# Side-chain chemistry at an antibody interface with a glutaredoxin family protein

A surface that mixes acidic, basic and aromatic side chains poses a difficult problem for a binder, which must cover nonpolar groups while compensating the polar ones for the water they lose. The site considered here, spread over helices, strands and loops of a glutaredoxin family protein from Micrococcaceae, is such a surface. All structures and binding outcomes described below are computed rather than measured.

The target, possibly one domain of a larger protein, has the sequence: MATPLIELLTKPGCHLCEAARETTGQVAGSYGLTYTEINVEEHPDLLERHRTEIPVLRVDGEVKDFWQVNAKRLAKIIEKKLAE

The starting binder is an antibody Fv: VH: EVQLVESGGGLVQPGGSLRLSCAASGFTFSDYFMNWVRQAPGKGLEWVGEILDKANSYTTHYAESVKGRFTISRDDSKNSLYLQMNSLKTEDTAVYYCARGLYSGGNDDDDDDYESPWGQGTTVTVSS VL: DIVMTQTPLSLSVTPGQPASISCKSSQSSPESSLDTFLNWVLQKPGQSPQRLIYEASDRVSGVPDRFSGSGSGTDFTLKISRVEAEDVGVYYCMQSRGAPTFGQGTKLEIK

Predicted complex (target, then binder):
Amino acid sequence: MATPLIELLTKPGCHLCEAARETTGQVAGSYGLTYTEINVEEHPDLLERHRTEIPVLRVDGEVKDFWQVNAKRLAKIIEKKLAE
Amino acid sequence: EVQLVESGGGLVQPGGSLRLSCAASGFTFSDYFMNWVRQAPGKGLEWVGEILDKANSYTTHYAESVKGRFTISRDDSKNSLYLQMNSLKTEDTAVYYCARGLYSGGNDDDDDDYESPWGQGTTVTVSS
Amino acid sequence: DIVMTQTPLSLSVTPGQPASISCKSSQSSPESSLDTFLNWVLQKPGQSPQRLIYEASDRVSGVPDRFSGSGSGTDFTLKISRVEAEDVGVYYCMQSRGAPTFGQGTKLEIK
Repeated sequence: MATPLIELLTKPGCHLCEAARETTGQVAGSYGLTYTEINVEEHPDLLERHRTEIPVLRVDGEVKDFWQVNAKRLAKIIEKKLAE
Repeated sequence: EVQLVESGGGLVQPGGSLRLSCAASGFTFSDYFMNWVRQAPGKGLEWVGEILDKANSYTTHYAESVKGRFTISRDDSKNSLYLQMNSLKTEDTAVYYCARGLYSGGNDDDDDDYESPWGQGTTVTVSS
Repeated sequence: DIVMTQTPLSLSVTPGQPASISCKSSQSSPESSLDTFLNWVLQKPGQSPQRLIYEASDRVSGVPDRFSGSGSGTDFTLKISRVEAEDVGVYYCMQSRGAPTFGQGTKLEIK
């Protein structure tokens, strides 16, 4: 059973990102996990790929949500990963 | 309770213009991205374009087949979505549906997002 | 744009027999996974489209359990365990990441 890598791609001045941080942190925290925030302005390749989708939620490198983080969806994803 | 009603379809000659409307009710229209989807006679579904909410500057995206000819707009105060179609071609002949898109107001998404309501469509015929 | 390719484009099925429809994405990287964005839509004759499956495998409320979705990444499948007469219509896969795109559709007919 491997710990899922939870990443939130954000950028400065992103008004949707604050709610996404709160939801991601709260859901991951309820499973004893944390998440990594990636500032896409420090990564030109990520900015180019995701510019119109920020914030982006990735789990184990796969995009699972964009613009907002759905708490029920993230919880399902974490539970499936932990049961593997 | 959620309703989307398209109107403004009709017969138009190639090169002409037409404006479609979609009246929304039963939900908070401004909280959703909105889409236009069309279906040519006897053919499959084709996405036409989308318009995001005010927080995303009403950003629009279009299928390549309509880019530069069609313009999507919305009026949140009237719960209405519009499609301005210019330089119409015979291949634009289709039933045009408006469809509710992604909920943008937060994480309340279960029933509304998954049911993804569509209108009943309005028919556009482009022929000479 | 993400291209969705369905196979087959047409099925003719005896009532009570199973049916299976494949949907494949043009993308192939982990960042192009459509697991949470993959939907199956049915358009019955003369009707507006309706969603059957969301997030690749979850049934919309009221959809019979003979419908099931599976797959991950870029390869997805819709199965109907026992086809009934009311199941006739055109089935589309649709991705909803960014701008939605549809597969070509699969017409299901009763033989």

Binder residues are labelled HC or LC for the heavy or light chain and numbered sequentially along each; unlabelled residues belong to the target. At the outset, LC Glu31, LC Glu55 and LC Asp58 pair with basic target residues, LC Arg97 pairs with Glu53, and LC Thr36 and LC Phe37 lie against the strand around Lys64. In CDR-H3, HC Asp109 hydrogen-bonds to Asn70 and HC Asp110 pairs with Lys72. Each candidate is made from, and compared with, the best design so far, called the working design.

## HC Asp108Tyr

For the HC Asp108Tyr candidate, binding to the target is predicted to improve. The aspartate has no stable partner, whereas the tyrosine hydrogen-bonds through its backbone to Asn70. The salt bridge from HC Asp110 to Lys72 is lost. Since the new bond does not involve the ring, the benefit may come from a change in how this very acidic loop sits. The edit is carried forward.

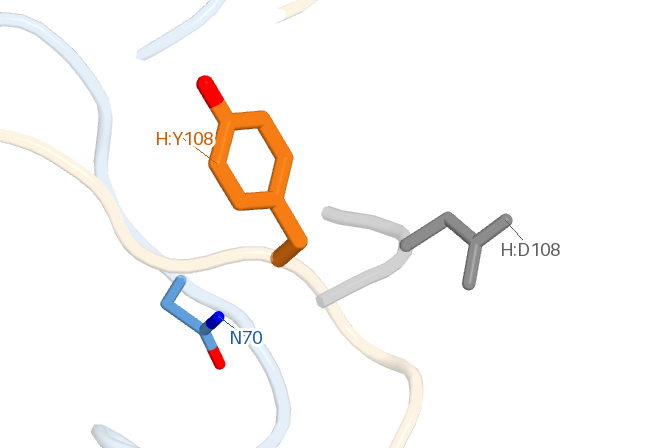
HC Asp108Tyr is shown beside target Asn70, with the old side chain in gray, the new one in orange and the target in blue. These views use one predicted model apiece and draw its polar contacts as dashes; some don't hold up in repeat predictions, and the text doesn't count them.

## HC Ser104Asp, HC Gly106Ala and HC Asn107Tyr

Consider HC Ser104Asp, HC Gly106Ala and HC Asn107Tyr together: relative to the working design, predicted affinity is raised. HC Asp104 gains a backbone hydrogen bond to Arg73, where serine had no lasting contact. The glycine only grazed Asp65 and Gln68, but alanine packs against Gln68 and bonds to it through its backbone. HC Tyr107 just reaches Gln68, and the backbone of HC Gly105 now bonds to Asn70. CDR-H3 appears better seated, although no single edit can be credited. All three are retained.

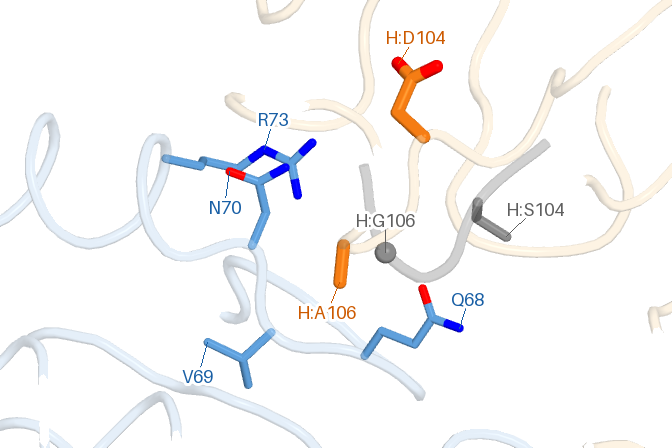
HC Gly106Ala and HC Ser104Asp are shown with target Gln68, Val69, Asn70 and Arg73.

## HC Tyr108Phe and HC Tyr114Ala

If HC Tyr108Phe and HC Tyr114Ala are made, the binder is expected to bind far worse. The backbone bond from HC position 108 to Asn70 disappears, as does the slight contact of HC Tyr114 with Asn70 and Arg73. HC Tyr103 also loses its hydrogen bonds to the backbone of Phe66 and Gln68, and HC Phe33 shifts from Trp67 to Gln68. One or both replaced tyrosines may therefore support the loop's shape. The working design is unchanged.

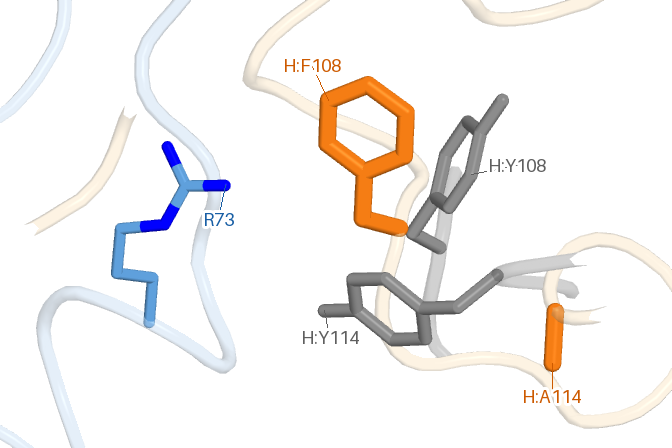
HC Tyr108Phe and HC Tyr114Ala are shown with target Arg73.

## HC Asn56Leu, HC Asp109Asn and LC Gly98Ile

For the candidate with HC Asn56Leu, HC Asp109Asn and LC Gly98Ile, modelled binding is about the same. In CDR-H2, leucine packs against Leu16, Trp67 and Gln68, where asparagine merely brushed His15 and Leu16. In CDR-L3, isoleucine replaces an unengaged glycine and meets Thr52, Glu53, Phe66 and Trp67. HC position 109 keeps its backbone bond to Lys72. However, HC Tyr103 loses its bond to the Gln68 backbone, which may offset the added packing. The candidate is not adopted.

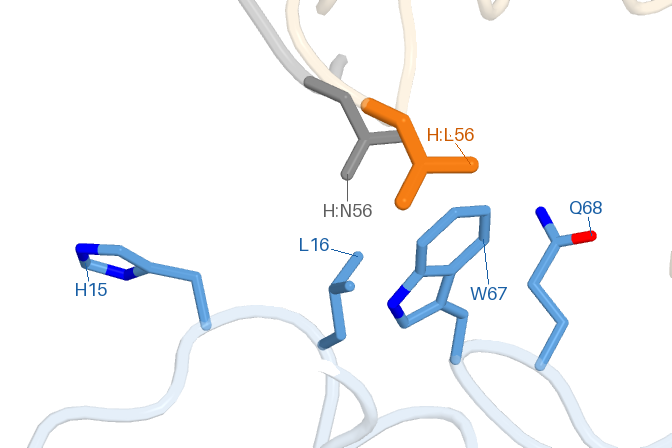
HC Asn56Leu is shown with target His15, Leu16, Trp67 and Gln68.

## HC Tyr103Leu and LC Arg97Gln

Consider HC Tyr103Leu with LC Arg97Gln: predicted affinity falls sharply. In the working design, the tyrosine rests on Phe66 and Trp67 and hydrogen-bonds to the target backbone, while the arginine pairs with Glu53 and lies against Val63. Leucine lacks the ring and hydroxyl, and glutamine lacks the charge. Either loss could matter, but the candidate cannot be placed reliably on the target, so its contacts are unknown. Neither edit is kept.

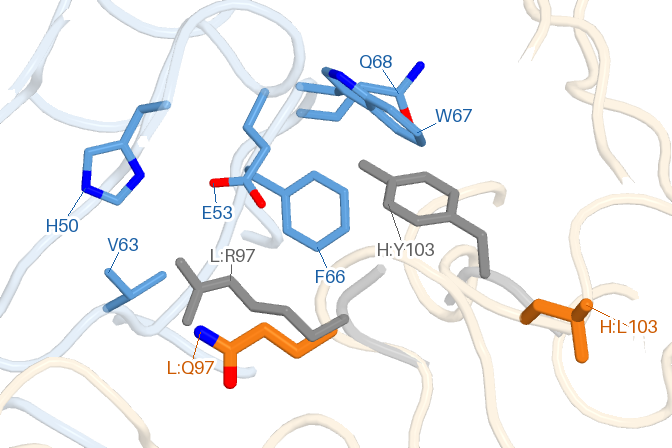
LC Arg97Gln and HC Tyr103Leu are shown with target His50, Glu53, Val63, Phe66, Trp67 and Gln68.

## LC Glu31Met, LC Glu55Gln and LC Asp58Trp

If LC Glu31Met, LC Glu55Gln and LC Asp58Trp are introduced, binding is predicted to be much weaker. The original acids form salt bridges: LC Glu31 with Arg49 and Arg58, LC Glu55 with Arg73 and Lys76, and LC Asp58 with Lys76. Their neutral replacements yield no dependable bound structure. Charge complementarity probably helps to position the light chain, though the share of each acid is unresolved. The acids stay.

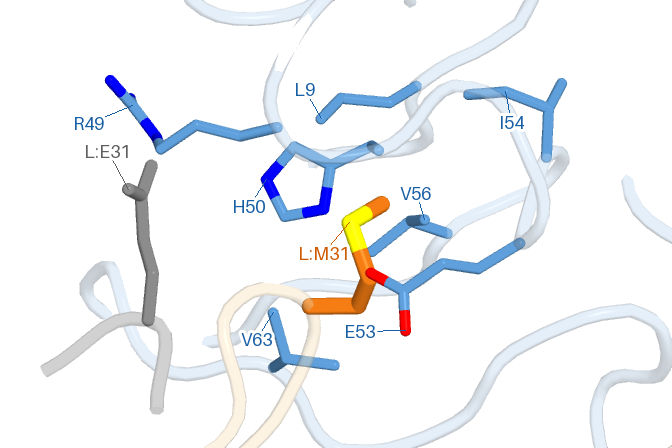
LC Glu31Met is overlaid on the working design's pose, near target residues including Arg49, His50 and Glu53.

## HC Tyr103Glu and HC Glu115Pro

For the HC Tyr103Glu and HC Glu115Pro candidate, the computed interface is far weaker. Glutamate scarcely reaches Phe66 and reproduces neither the tyrosine's packing nor its hydrogen bonds. Nearby, HC Gly105 loses its bond to Asn70 and HC Ala106 its hold on Gln68. A carboxylate plausibly suits this aromatic patch poorly, but proline could also distort the loop, even though HC position 115 has no steady target contact before or after. Both edits are discarded.

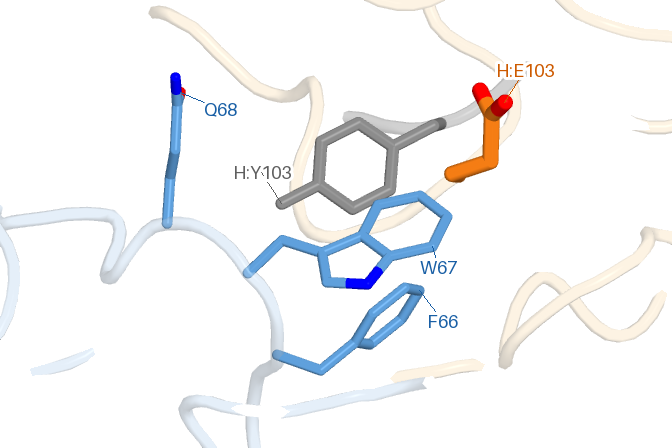
HC Tyr103Glu is shown with target Phe66, Trp67 and Gln68.

## HC Leu52Phe and LC Thr36Glu

Consider HC Leu52Phe with LC Thr36Glu: expected affinity is greatly lowered. Phenylalanine packs against Trp67, as leucine did. Glutamate gains a salt bridge to Lys64 and contact with Ile77, but gives up threonine's hydrogen bond to the Lys64 backbone. HC Tyr103 and HC Asp104 also lose their hydrogen bonds to the target. The larger side chains may displace the binder at a cost that the new ion pair cannot repay. The working design stands.

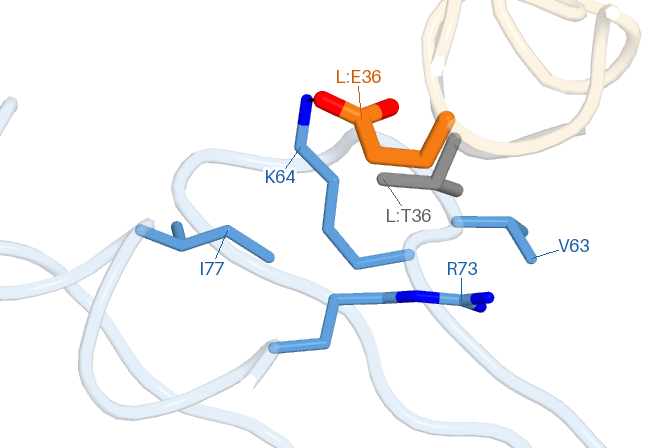
LC Thr36Glu is shown with target Val63, Lys64, Arg73 and Ile77.

## HC Ala106Ser and LC Ser33Arg

If HC Ala106Ser and LC Ser33Arg are made, far poorer binding is predicted. The alanine ordinarily sits against Gln68, and LC Ser33 against Glu62. Although arginine might seem a natural partner for that acid, no trustworthy arrangement of the complex emerges. Its bulk, or the added polarity at HC position 106, may be responsible. Neither edit is retained.

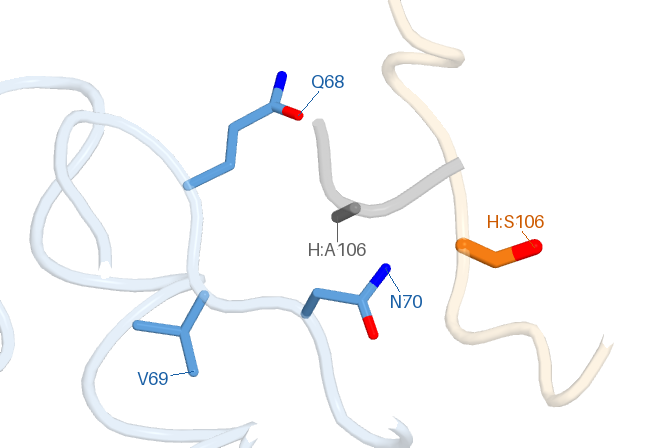
HC Ala106Ser is overlaid on the working design's pose beside target Gln68, Val69 and Asn70.

## HC Ala106Ser and LC Pro30His

For the HC Ala106Ser and LC Pro30His candidate, modelled binding is far worse. Serine loses alanine's packing and backbone bond with Gln68, and histidine loses proline's light contact with Gly61, Glu62 and Val63. HC Phe33 and HC Leu52 no longer pack against Trp67, and HC Tyr103 loses its bond to Phe66. The recurrence of HC Ala106Ser casts suspicion on it, but it has not been tested alone. The candidate is set aside.

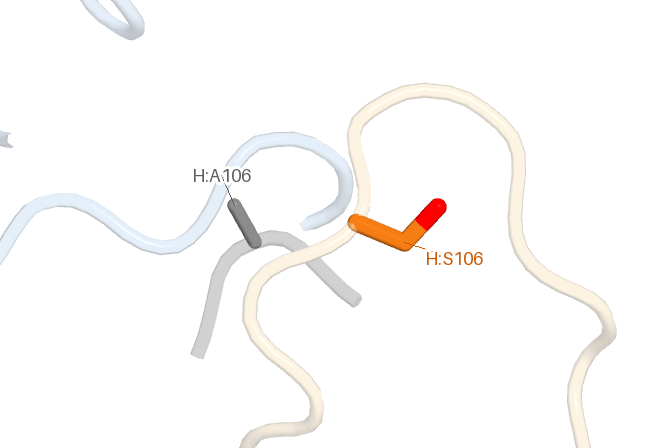
HC Ala106Ser is shown with no target residue close enough to be drawn.

## HC Asn56Leu and HC Asp109Asn

Consider HC Asn56Leu with HC Asp109Asn: relative to the working design, predicted affinity is raised. Leucine turns a marginal contact with His15 and Leu16 into packing against Leu16 and Trp67. HC Asn109 keeps only a slight contact with Lys72 in place of the backbone bond, and LC Phe37 leaves Asp65. Nonpolar burial by leucine is a plausible source of the gain, though the edits are not separated. Both are carried forward.

The earlier candidate containing this pair differs only by LC Gly98Ile, so that isoleucine appears to cancel the benefit despite its extra contacts.

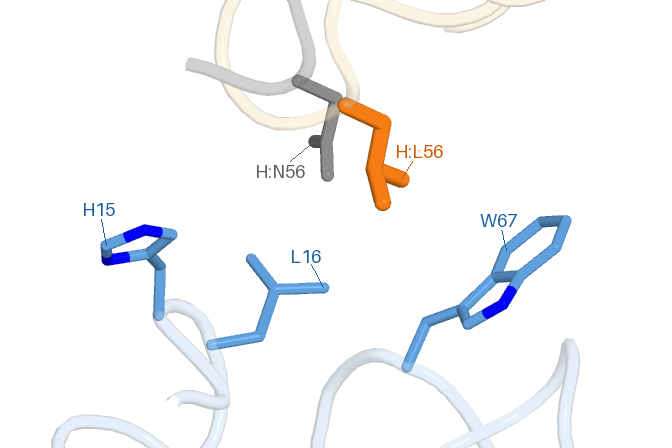
HC Asn56Leu is shown with target His15, Leu16 and Trp67.

## LC Pro30Lys and LC Phe37Ile

If LC Pro30Lys and LC Phe37Ile are made, the binder is expected to bind much less well. The proline skims the target around Glu62, while the phenylalanine covers Val63, Lys64 and Phe66. The candidate's position on the target is too uncertain to assign contacts. A branched isoleucine may fail to replace the flat ring, and removing proline may loosen CDR-L1. Both edits are dropped.

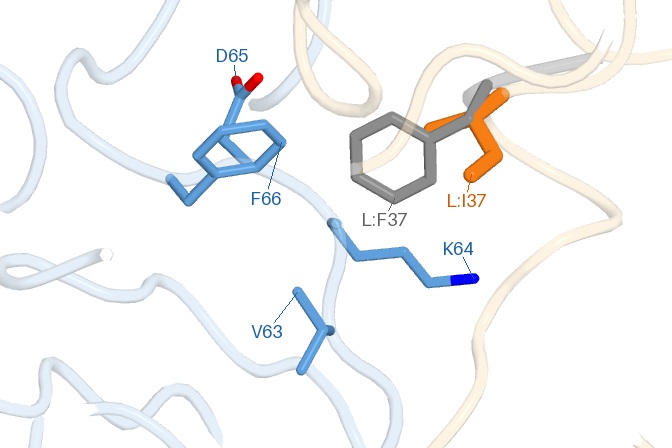
LC Phe37Ile is overlaid on the working design's pose beside target Val63, Lys64, Asp65 and Phe66.

## HC Ser116Thr

For the HC Ser116Thr candidate, predicted binding is essentially unchanged. Neither residue makes a persistent target contact from this part of CDR-H3, so the added methyl group presumably has little to act on. Serine is kept.

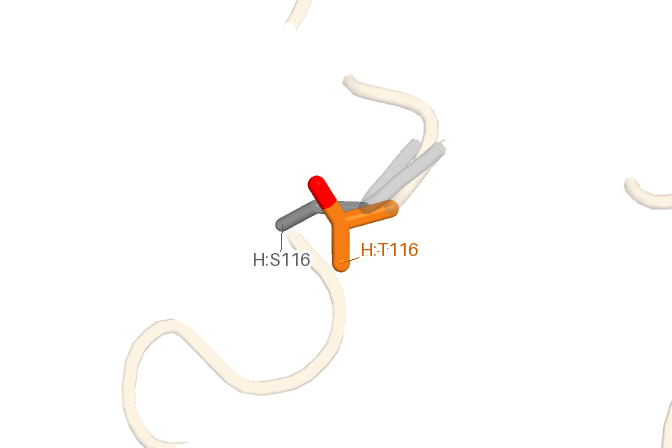
HC Ser116Thr is shown without target residues, none being near enough to draw.

## HC Phe33Leu, HC Tyr108Arg and LC Phe37Trp

Consider HC Phe33Leu, HC Tyr108Arg and LC Phe37Trp: computed affinity drops steeply. Leucine hardly reaches Trp67, on which the CDR-H1 phenylalanine rested. Tryptophan exchanges contact with Val63 for Asp65, while Lys64 loses its salt bridge to LC Asp35 and its backbone bond to LC Thr36. The arginine makes a backbone bond to Asn70, which HC Tyr108 only grazes in the current working design. Poorer coverage of Trp67 and crowding along the strand may outweigh that gain. The candidate is not adopted.

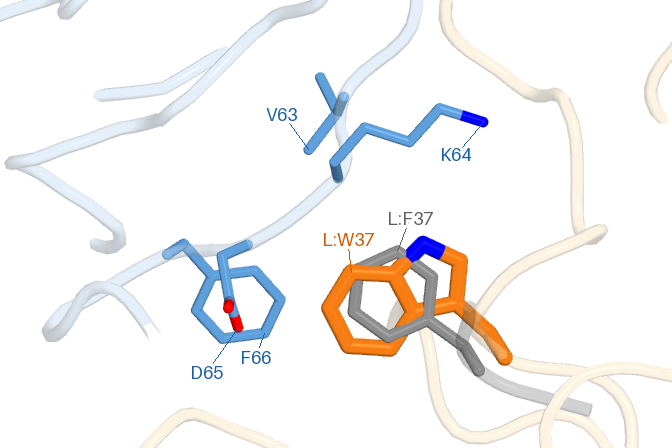
LC Phe37Trp is shown with target Val63, Lys64, Asp65 and Phe66.

## HC Asp53Asn and LC Ser32Tyr

If HC Asp53Asn and LC Ser32Tyr are made, the binder is predicted to bind better. HC position 53 only brushes Gln68 before and after, and LC position 32 has no stable partner in either form. HC Leu56 gains packing against Gln68, but the contacts of the edited residues do not explain the improvement. Both edits are retained.

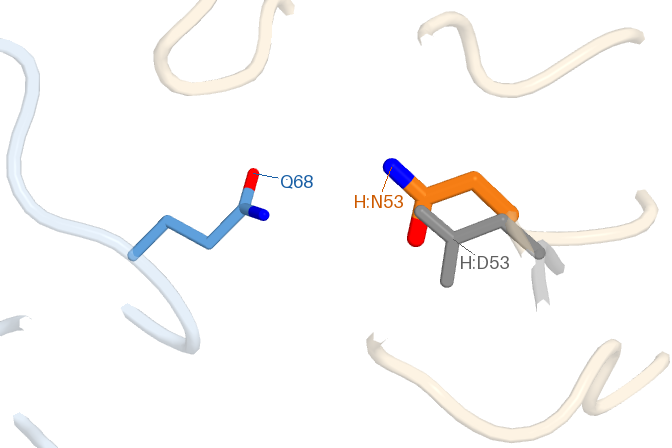
HC Asp53Asn is shown beside target Gln68.

## HC Ala106Leu, LC Phe37Tyr and LC Arg97Met

For the candidate with HC Ala106Leu, LC Phe37Tyr and LC Arg97Met, predicted binding is far worse. The edits enlarge a small residue lying against Gln68, add a hydroxyl to the ring covering Val63, Lys64 and Phe66, and remove the charge paired with Glu53. No reliable binding geometry is found, so crowding, hydroxyl burial and the missing salt bridge all remain possible causes. None of the edits is kept.

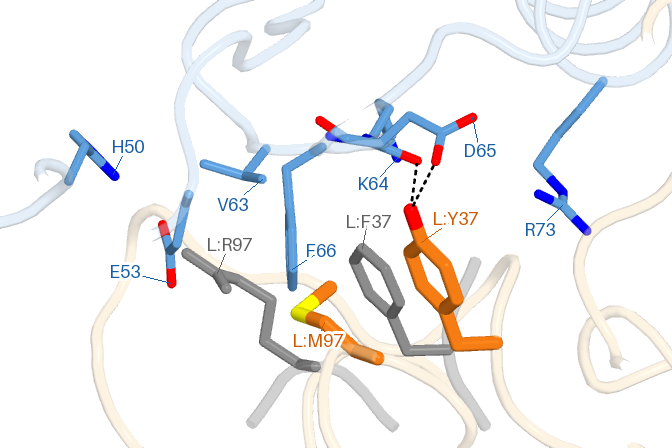
LC Phe37Tyr and LC Arg97Met are shown with target residues including Glu53, Val63, Lys64 and Phe66.

## The resulting design and the preferences of the site

The best design combines HC Asp53Asn, HC Asn56Leu, HC Ser104Asp, HC Gly106Ala, HC Asn107Tyr, HC Asp108Tyr, HC Asp109Asn and LC Ser32Tyr. Its interface is modelled with confidence, and it is predicted to bind far better than the starting Fv.

Its sequence is: VH: EVQLVESGGGLVQPGGSLRLSCAASGFTFSDYFMNWVRQAPGKGLEWVGEILNKALSYTTHYAESVKGRFTISRDDSKNSLYLQMNSLKTEDTAVYYCARGLYDGAYYNDDDDYESPWGQGTTVTVSS VL: DIVMTQTPLSLSVTPGQPASISCKSSQSSPEYSLDTFLNWVLQKPGQSPQRLIYEASDRVSGVPDRFSGSGSGTDFTLKISRVEAEDVGVYYCMQSRGAPTFGQGTKLEIK

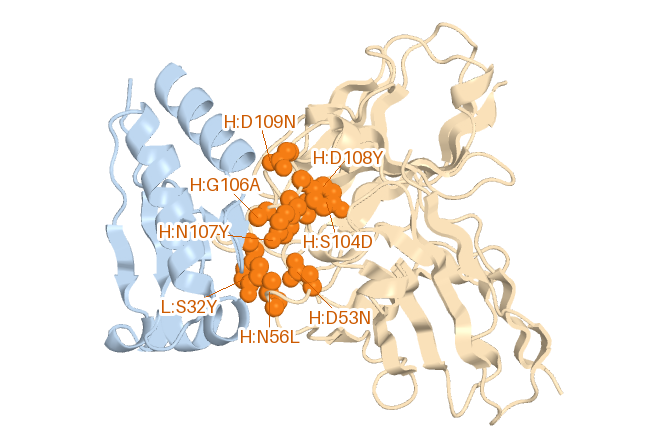
The whole complex is shown with the target in pale blue, the binder in pale orange and the side chains that differ from the start as orange spheres.

The predictions favor a largely nonpolar enclosure for Trp67, supplied by HC Phe33, HC Leu52 and HC Leu56 with the framework residue HC His61. Beside it they favor tyrosine at HC position 103, which packs against Phe66 and Trp67 while hydrogen-bonding to Asp65 and the Phe66 backbone. The adjoining stretch of CDR-H3 engages Gln68, Asn70, Lys72 and Arg73 chiefly through its own backbone. Loop shape therefore seems to matter there, with a small alanine at HC position 106 and tyrosine at HC position 108.

On the light chain, the favored arrangement keeps LC Thr36 and LC Phe37 against the strand around Lys64, acids at LC positions 31, 55 and 58 facing Arg49, Arg73 and Lys76, and LC Arg97 facing Glu53. The predictions argue against neutralizing these charges, replacing the interface's aromatic rings, or enlarging HC Ala106, LC Thr36 or LC Gly98, although most of that evidence comes from combined edits. Added packing or a new salt bridge is not expected to help when it displaces established hydrogen bonds to the target backbone.